User: How can a small helical protein grip a site that mixes greasy side chains, exposed backbone and charges of both signs? The target is a tetrahydromethanopterin synthesis protein from Pseudomonadota, and the binder has 77 residues.

Target sequence: MPLILETIVTTQGADGRLHLVPFGLIALGAHFVLAPFRPSPTIANLESNPCFAAAAPADMRVIAGCVTGRRDWATLPCERIPGRRLAEAYGHREFEVVAVEDDPLRPRFRARIVHEAAHRPFTGYNRAQAAVLEAAILSTRLDRLPPDKVLSEMRYLHIAVSKTAGPAEREAWHWIEEKVAAALNLAAADRLLVDDTEA

Starting binder: MSVSEEEWEEREAIVEELAKVWRALKAVEKGLDELSKKYGDKEELKEAKRIVKAKMDALSIIMRELAQDKYYTFGVE

Predicted starting complex, target first:
């Protein structure tokens, strides 16, 4: 299994469409790979502008927001590539796609770094931020995981939040917790909605 | 809720068949693009390309629903 960095990736198509999304950046020797599932705004943007930025978010509300429908986050222009990057970042890297392994499900975009900059010092790990990251990833798989497993994982992650969160981490956690709670209730409501639509 | 190893193998076989159909549609899309470049991007060619792309996207969604997610990382949009 490769090293995977969870980042905020920004792509921008030739039409100017900006797309900012949490994305696993897969290490491959001196290069990195994005492997989006089709269909994807990331794929569409990369096809017309094969460059992207990846940022280490300084505020975990960016990641939590993106997975909970809160997608309007501040960006700044990139230095080398045509595109933008997350503004609230410890640092960012700018990438140029050098190869594409096409695939009907999950194409791989292999890229090289063309610019790197630090913006804020990383001063240490916070367990609430790590818990928010894990919960955010979990929240994108609610349709594939047993409810009891989801609740068990959320209970464990909440320990770190309850003991080490500041206000930003608590807000990020709350958004994800709301999504998880709605999805579990939505699963019951979906059965009710299916019954309604069958009538 | 866990999918057995045997079921994953059966799902993969279906994904492989869907991938063949997707690739055939990709070849059609390429042909339509070449027609548009050569003879102009006429309305029936625009509509044909839109329909072909929609079918390819639908196949990708089915394949994603069946496929194993090996990395457990962000990448689903």
């Amino acid at each position: 299994m490769p090293l995977i960095l969870e980042t905020i990736v920004t792509t921008q198509g030739a039409d100017g469409r900006l797309h900012l999304v949490p994305f696993g950046l897969i290490a491959l020797g001196a290069h990195f790979v994005l492997a989006p599932f089709r269909p994807s705004p990331t794929i569409a943007n990369l096809e017309s502008n094969p460059c992207f930025a990846a940022a280490a978010p300084a505020d975990m509300r960016v990641i939590a927001g993106c997975v909970t429908g809160r997608r309007d986050w501040a960006t700044l222009p990139c230095e080398r590539i045509p595109g933008r990057r997350l503004a609230e970042a410890y640092g960012h890297r700018e990438f140029e796609v050098v190869a594409v392994e096409d695939d009907p499900l999950r194409p791989r975009f292999r890229a090289r770094i063309v610019h790197e900059a630090a913006h804020r010092p990383f001063t240490g790990y916070n367990r609430a931020q790590a818990a928010v990251l894990e919960a955010a990833i979990l929240s994108t798989r609610l349709d594939r995981l047993p409810p009891d497993k989801v609740l068990s994982e959320m209970r464990y992650l909440h320990i770190a939040v309850s003991k080490t969160a500041g206000p930003a981490e608590r807000e990020a956690w709350h958004w994800i917790e709301e999504k998880v709670a709605a999805a579990l209730n939505l699963a019951a409501a979906d059965r009710l909605l299916v019954d309604d639509t069958e009538a | 809720m866990s999918v057995s190893e045997e079921e994953w193998e059966e799902r993969e076989a279906i994904v492989e068949e869907l991938a063949k159909v997707w690739r055939a549609l990709k070849a059609v899309e390429k042909g339509l693009d070449e027609l548009s470049k050569k003879y102009g991007d006429k309305e029936e060619l625009k509509e044909a390309k839109r329909i072909v792309k929609a079918k390819m996207d639908a196949l990708s969604i089915i394949m994603r629903e069946l496929a194993q997610d090996k990395y457990y990382t962000f990448g689903v949009e």

Reply: It has to cover the nonpolar surface while giving buried polar groups suitable partners. Every structure and binding verdict here is computed from a model, and none is measured. At the start, the binder's two helices lie against target loops around R38 and P104, and its tail runs past the target's E6, F37 and R141. Each design is compared with the parent, the best design so far.

User: Should W to F at position 22 go forward?

Reply: No, it is predicted to undermine binding. In the binder's first helix, W22 rests against the target's R38 and P104. Phenylalanine touches both too, but the binder's second helix loses contacts with the target's P39 and L105. The broader tryptophan ring may support this region better, so W22 stays.

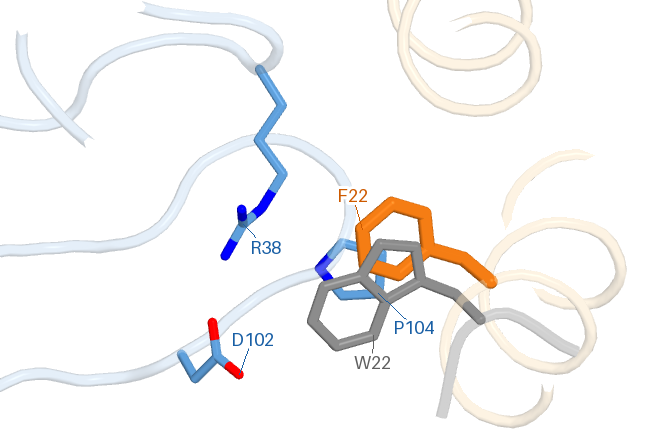
W to F at position 22 near the target's R38, D102 and P104, with the old side chain gray, the new one orange and target residues blue. Only one of the repeated predictions is pictured each time, with dashes for its possible hydrogen bonds; only those that persist from model to model count as bonds in the text.

User: Is the design with F to Y at position 74 worse at binding than the parent?

Reply: Yes, it is predicted to be worse. The tail's F74 fills a pocket lined by the target's P22, F23, I63, L133, A136 and I137. With tyrosine the pose shifts, and the ring lies against the target's I4 and R106 instead. The largely nonpolar pocket probably accommodates the added hydroxyl poorly.

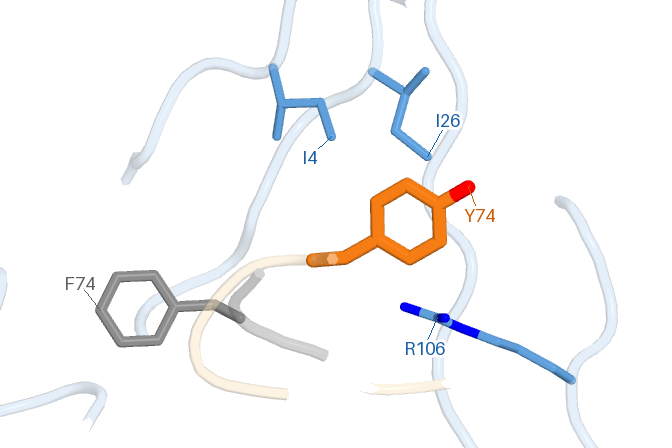
F to Y at position 74, with the old binder laid onto the new pose, near the target's I4, I26 and R106.

User: Does D to E at position 69 improve binding, or is it a liability?

Reply: Neither, as it is predicted to be neutral. The tail's D69 forms a salt bridge with the target's R141, whereas the longer glutamate only grazes R144. The binder's Y71 also trades contacts at the target's N-terminus for F37, R141 and R144, which may offset the loss. The parent keeps D69.

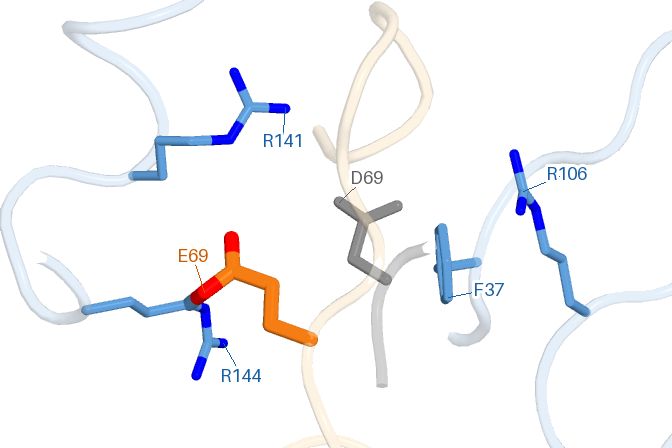
D to E at position 69 near the target's R141 and R144.

User: Would you keep or drop the design with T to P at position 73?

Reply: Either way, since predicted binding hardly shifts. The tail's T73 hydrogen-bonds to the target's E6 and, through its backbone, to R141. Proline gives these up but nestles against the target's I4 and I26 and makes a backbone hydrogen bond to R106. The exchange looks even, and T73 remains.

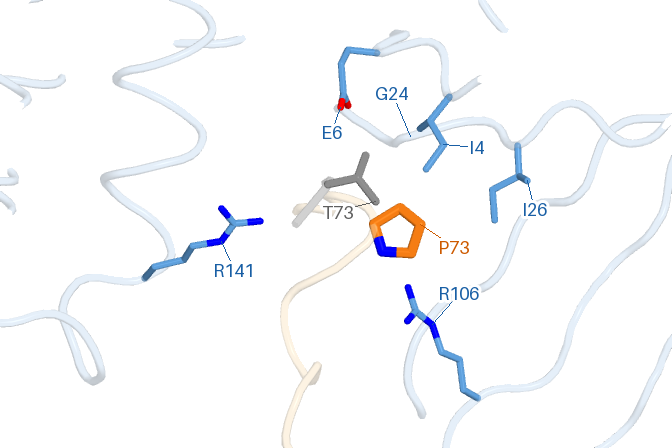
T to P at position 73 among the target's I4, E6, I26, R106 and R141.

User: Could G to D at position 75 boost affinity?

Reply: Yes, the prediction is for stronger binding. The tail's G75 offers only a backbone hydrogen bond to the target's F37. Aspartate preserves it, leans on F37 and forms salt bridges with the target's R106 and R141. Placing a negative charge between these arginines probably explains the gain. This design becomes the parent.

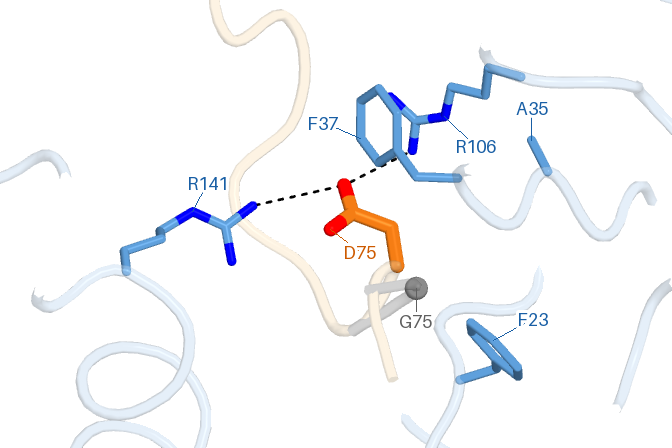
G to D at position 75 near the target's F37, R106 and R141.

User: Should T to G at position 73 be carried forward?

Reply: No, it is expected to weaken binding. Glycine retains the backbone bond to the target's R141 but loses the hydrogen bond to E6, and the binder's Y71 slips off the target's M1 and P2. Proline was tolerated in the earlier parent without that E6 bond, so the trouble may be glycine's flexibility and lack of substitute packing.

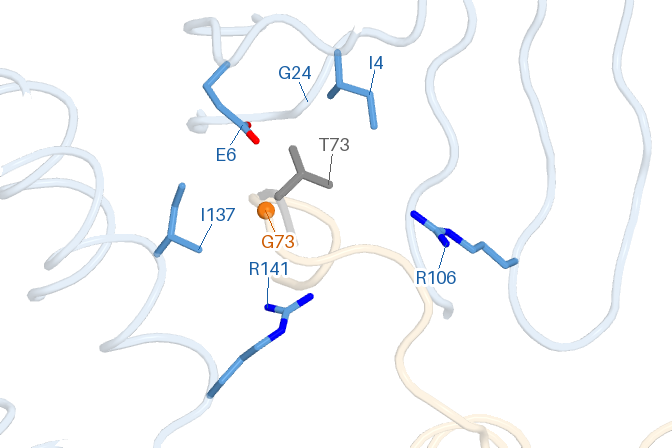
T to G at position 73 near the target's E6 and R141.

User: Does Q to Y at position 68 leave the binder worse off than the parent?

Reply: Yes, modelled binding is worse. Q68, early in the tail, only brushes the target's R144, and tyrosine finds no lasting partner. The binder's A67 loses its backbone bond to R144, and its Y71 leaves the target's P2 and I4. The cost seems indirect, perhaps from a change in the tail's path.

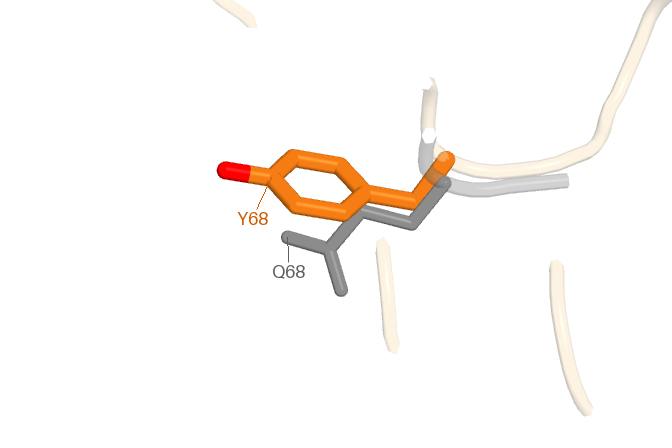
Q to Y at position 68, with no target residue close enough to be drawn.

User: Is Y to P at position 72 a help or a liability?

Reply: It is a predicted liability. The tail's Y72 lies against the target's I137 and R141, while proline scarcely reaches R141. Nearby binder residues rearrange, with D69 gaining a salt bridge to the target's R144 and A67 losing its bond there. Both the missing ring and proline's constrained backbone could contribute.

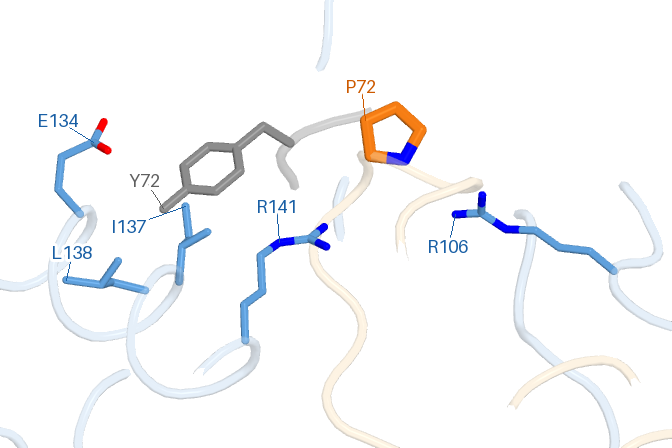
Y to P at position 72 near the target's I137 and R141.

User: Would you keep E to K at position 77, or drop it?

Reply: Drop it, because predicted binding suffers. E77, the binder's last residue, hydrogen-bonds to the target's H19, S40 and T42, including the T42 backbone. Lysine abandons this network and makes only a backbone bond to the target's R71. A carboxylate can accept hydrogen bonds from such groups, which lysine's positively charged tip cannot.

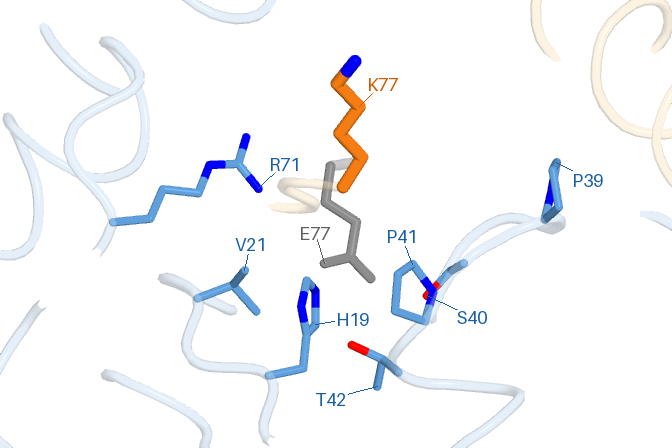
E to K at position 77 near the target's H19, S40, T42 and R71.

User: Could W to D at position 22 raise affinity?

Reply: No, predicted binding falls sharply. The binder's tryptophan covers the target's R38 and P104, and with aspartate the model finds no reliable placement for the binder, so there are no new contacts to read. An acid near an arginine might look attractive, but this result and the phenylalanine one suggest that a broad ring matters more.

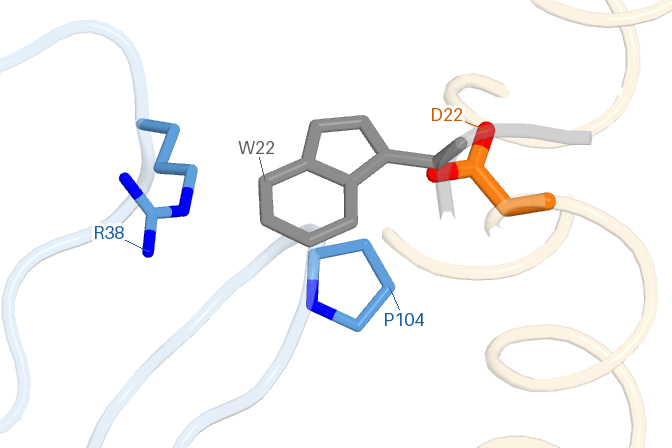
W to D at position 22, shown with the target's R38 and P104.

User: Should D to Q at position 75 go into the next round?

Reply: No, it is predicted to erode binding. Glutamine touches the target's F23 and P36 and hydrogen-bonds to the F37 backbone, but loses aspartate's salt bridges with R106 and R141. Both uncharged residues tried at this tail position fare worse than aspartate, which supports charge as the reason for its advantage.

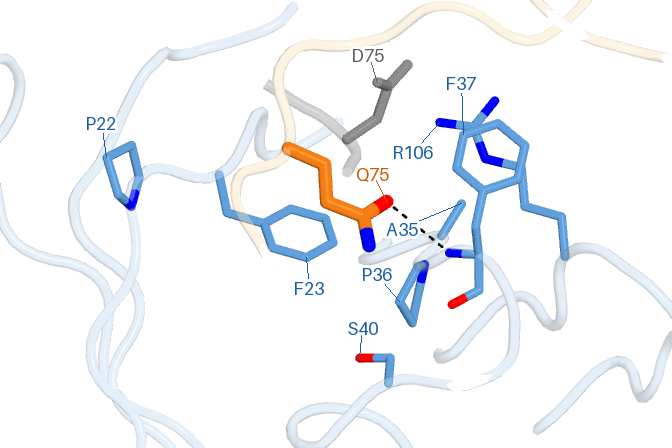
D to Q at position 75 near the target's F23, P36, F37 and R106.

User: Is the design with M to E at position 63 a poorer binder than the parent?

Reply: Yes, far poorer in the prediction. M63, on the binder's second helix, sits against the target's P104 and L105. With glutamate, no dependable binding arrangement emerges. A plausible cause is the cost of stripping water from a charge to press it against nonpolar side chains.

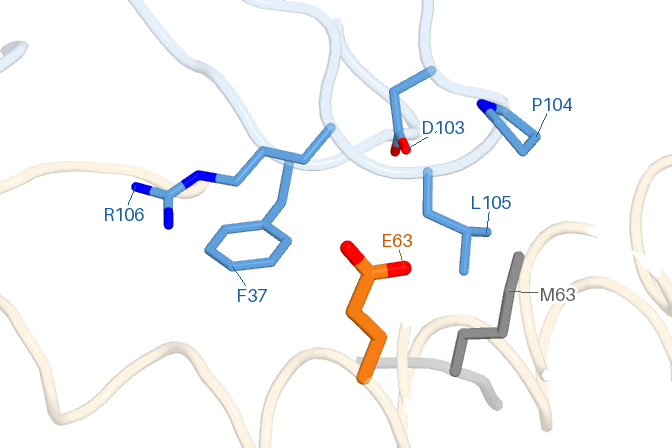
M to E at position 63, shown with the target's P104 and L105.

User: Does F to M at position 74 help binding or hurt it?

Reply: It is predicted to hurt. Methionine stays in the pocket and preserves the backbone bonds to the target's E6 and G24, but no longer reaches V67, L133, A136 or T140. The binder's D75 also loses its salt bridge to the target's R106. A slim, flexible chain seems to fill this space less well than phenylalanine.

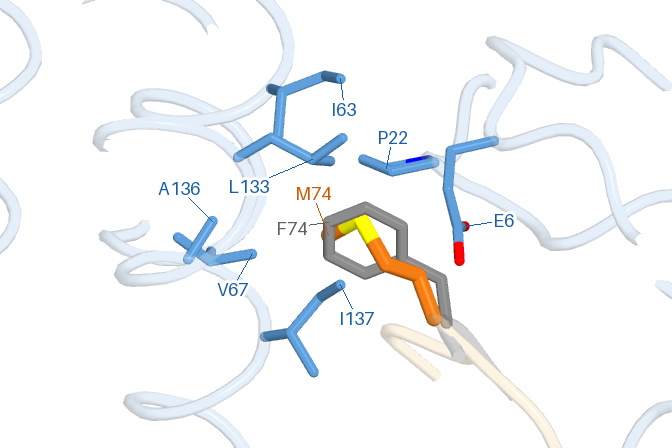
F to M at position 74 among the target's P22, I63, V67, L133, A136 and I137.

User: Is R to H at position 23 one to keep or to drop?

Reply: Either would do, as computed binding is about the same. On the binder's first helix, arginine and histidine both touch the target's P104. The arginine has no salt bridge to lose, which may explain the tolerance. The parent retains R23.

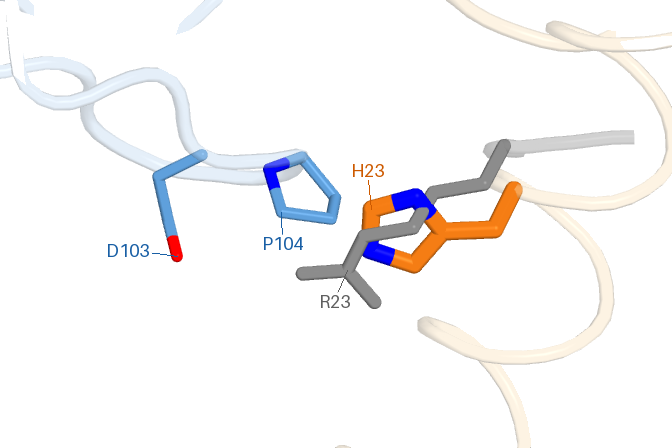
R to H at position 23 beside the target's D103 and P104.

User: Could E to Y at position 65 strengthen binding?

Reply: Yes, it is predicted to. E65, on the binder's second helix, puts a negative charge near the target's D143, also negative. Tyrosine rests against D143 and hydrogen-bonds to it. Relief of repulsion and the new contact could both help, and this design cannot separate them. It becomes the parent.

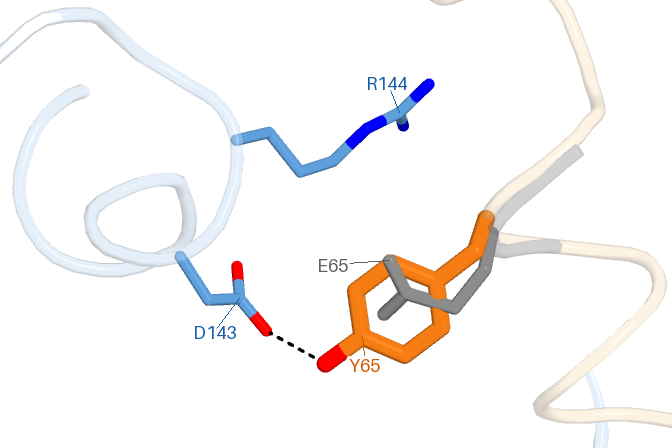
E to Y at position 65 near the target's D143 and R144.

User: Should R to Y at position 23 be taken forward?

Reply: It is optional, with predicted binding essentially unaffected. Tyrosine meets the target's P104 as arginine and histidine do, and gains no new partner. This helix position appears to accept quite different side chains, and R23 stays.

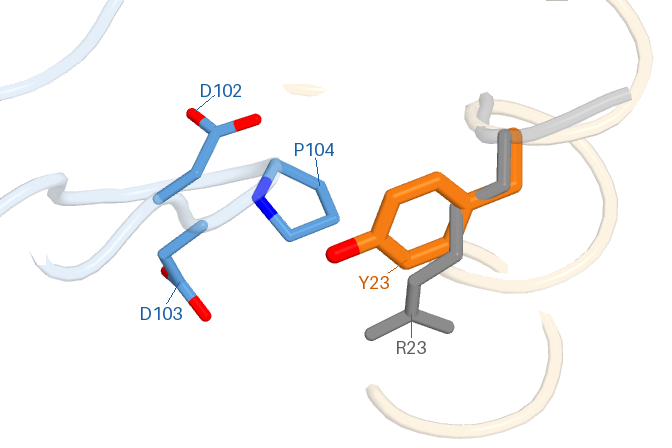
R to Y at position 23 near the target's D102, D103 and P104.

User: Is the design with V to I at position 76 worse than the parent?

Reply: No, they are predicted to be comparable. Either side chain at this tail position touches the target's F37. The binder's R64 gains a hydrogen bond to the target's R38 backbone, while its F74 loses one to E6. The extra carbon brings no apparent net benefit, so V76 stays.

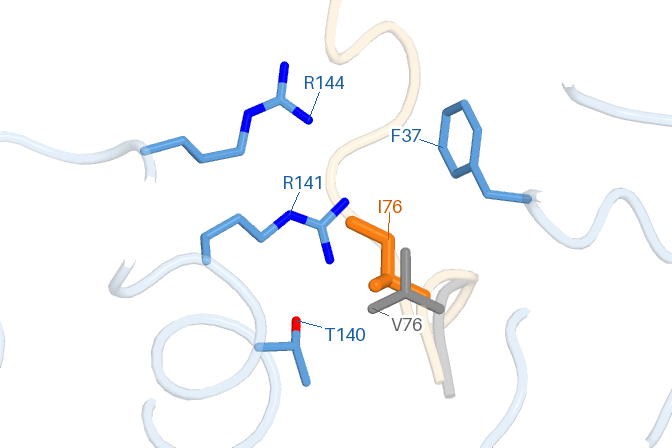
V to I at position 76 near the target's F37 and R141.

User: Which design is best overall, and what does this target want?

Reply: The best combines G to D at position 75 with E to Y at position 65. It is predicted to bind far better than the starting binder, with a confidently modelled interface.

Final binder: MSVSEEEWEEREAIVEELAKVWRALKAVEKGLDELSKKYGDKEELKEAKRIVKAKMDALSIIMRYLAQDKYYTFDVE

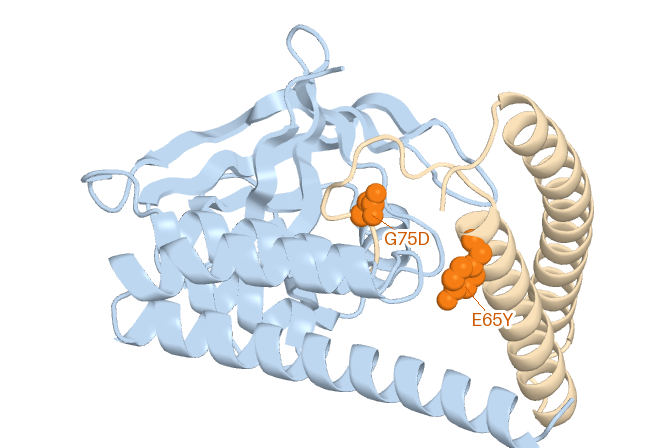
The whole final complex, with the target pale blue, the binder pale orange and the side chains that differ from the start as orange spheres.

In the binder's tail, the predictions favor phenylalanine at 74 to fill the nonpolar pocket, aspartate at 75 between the target's R106 and R141, and glutamate at 77 to accept hydrogen bonds around H19, S40 and T42. Tyrosine at 72 covers the target's I137 and R141. On the helices, they favor broad tryptophan at 22 and nonpolar methionine at 63 against the target's P104, and a neutral hydrogen-bonding tyrosine at 65 facing D143.

Binder positions 23, 69 and 76 tolerate the replacements tried, and 73 accepts threonine or proline. The predictions argue most strongly against acids at 22 and 63. They also disfavor a smaller ring at 22, a hydroxyl or slimmer chain at 74, an uncharged residue at 75, a positive charge at 77, and replacements that may unsettle the tail: tyrosine at 68, proline at 72 and glycine at 73.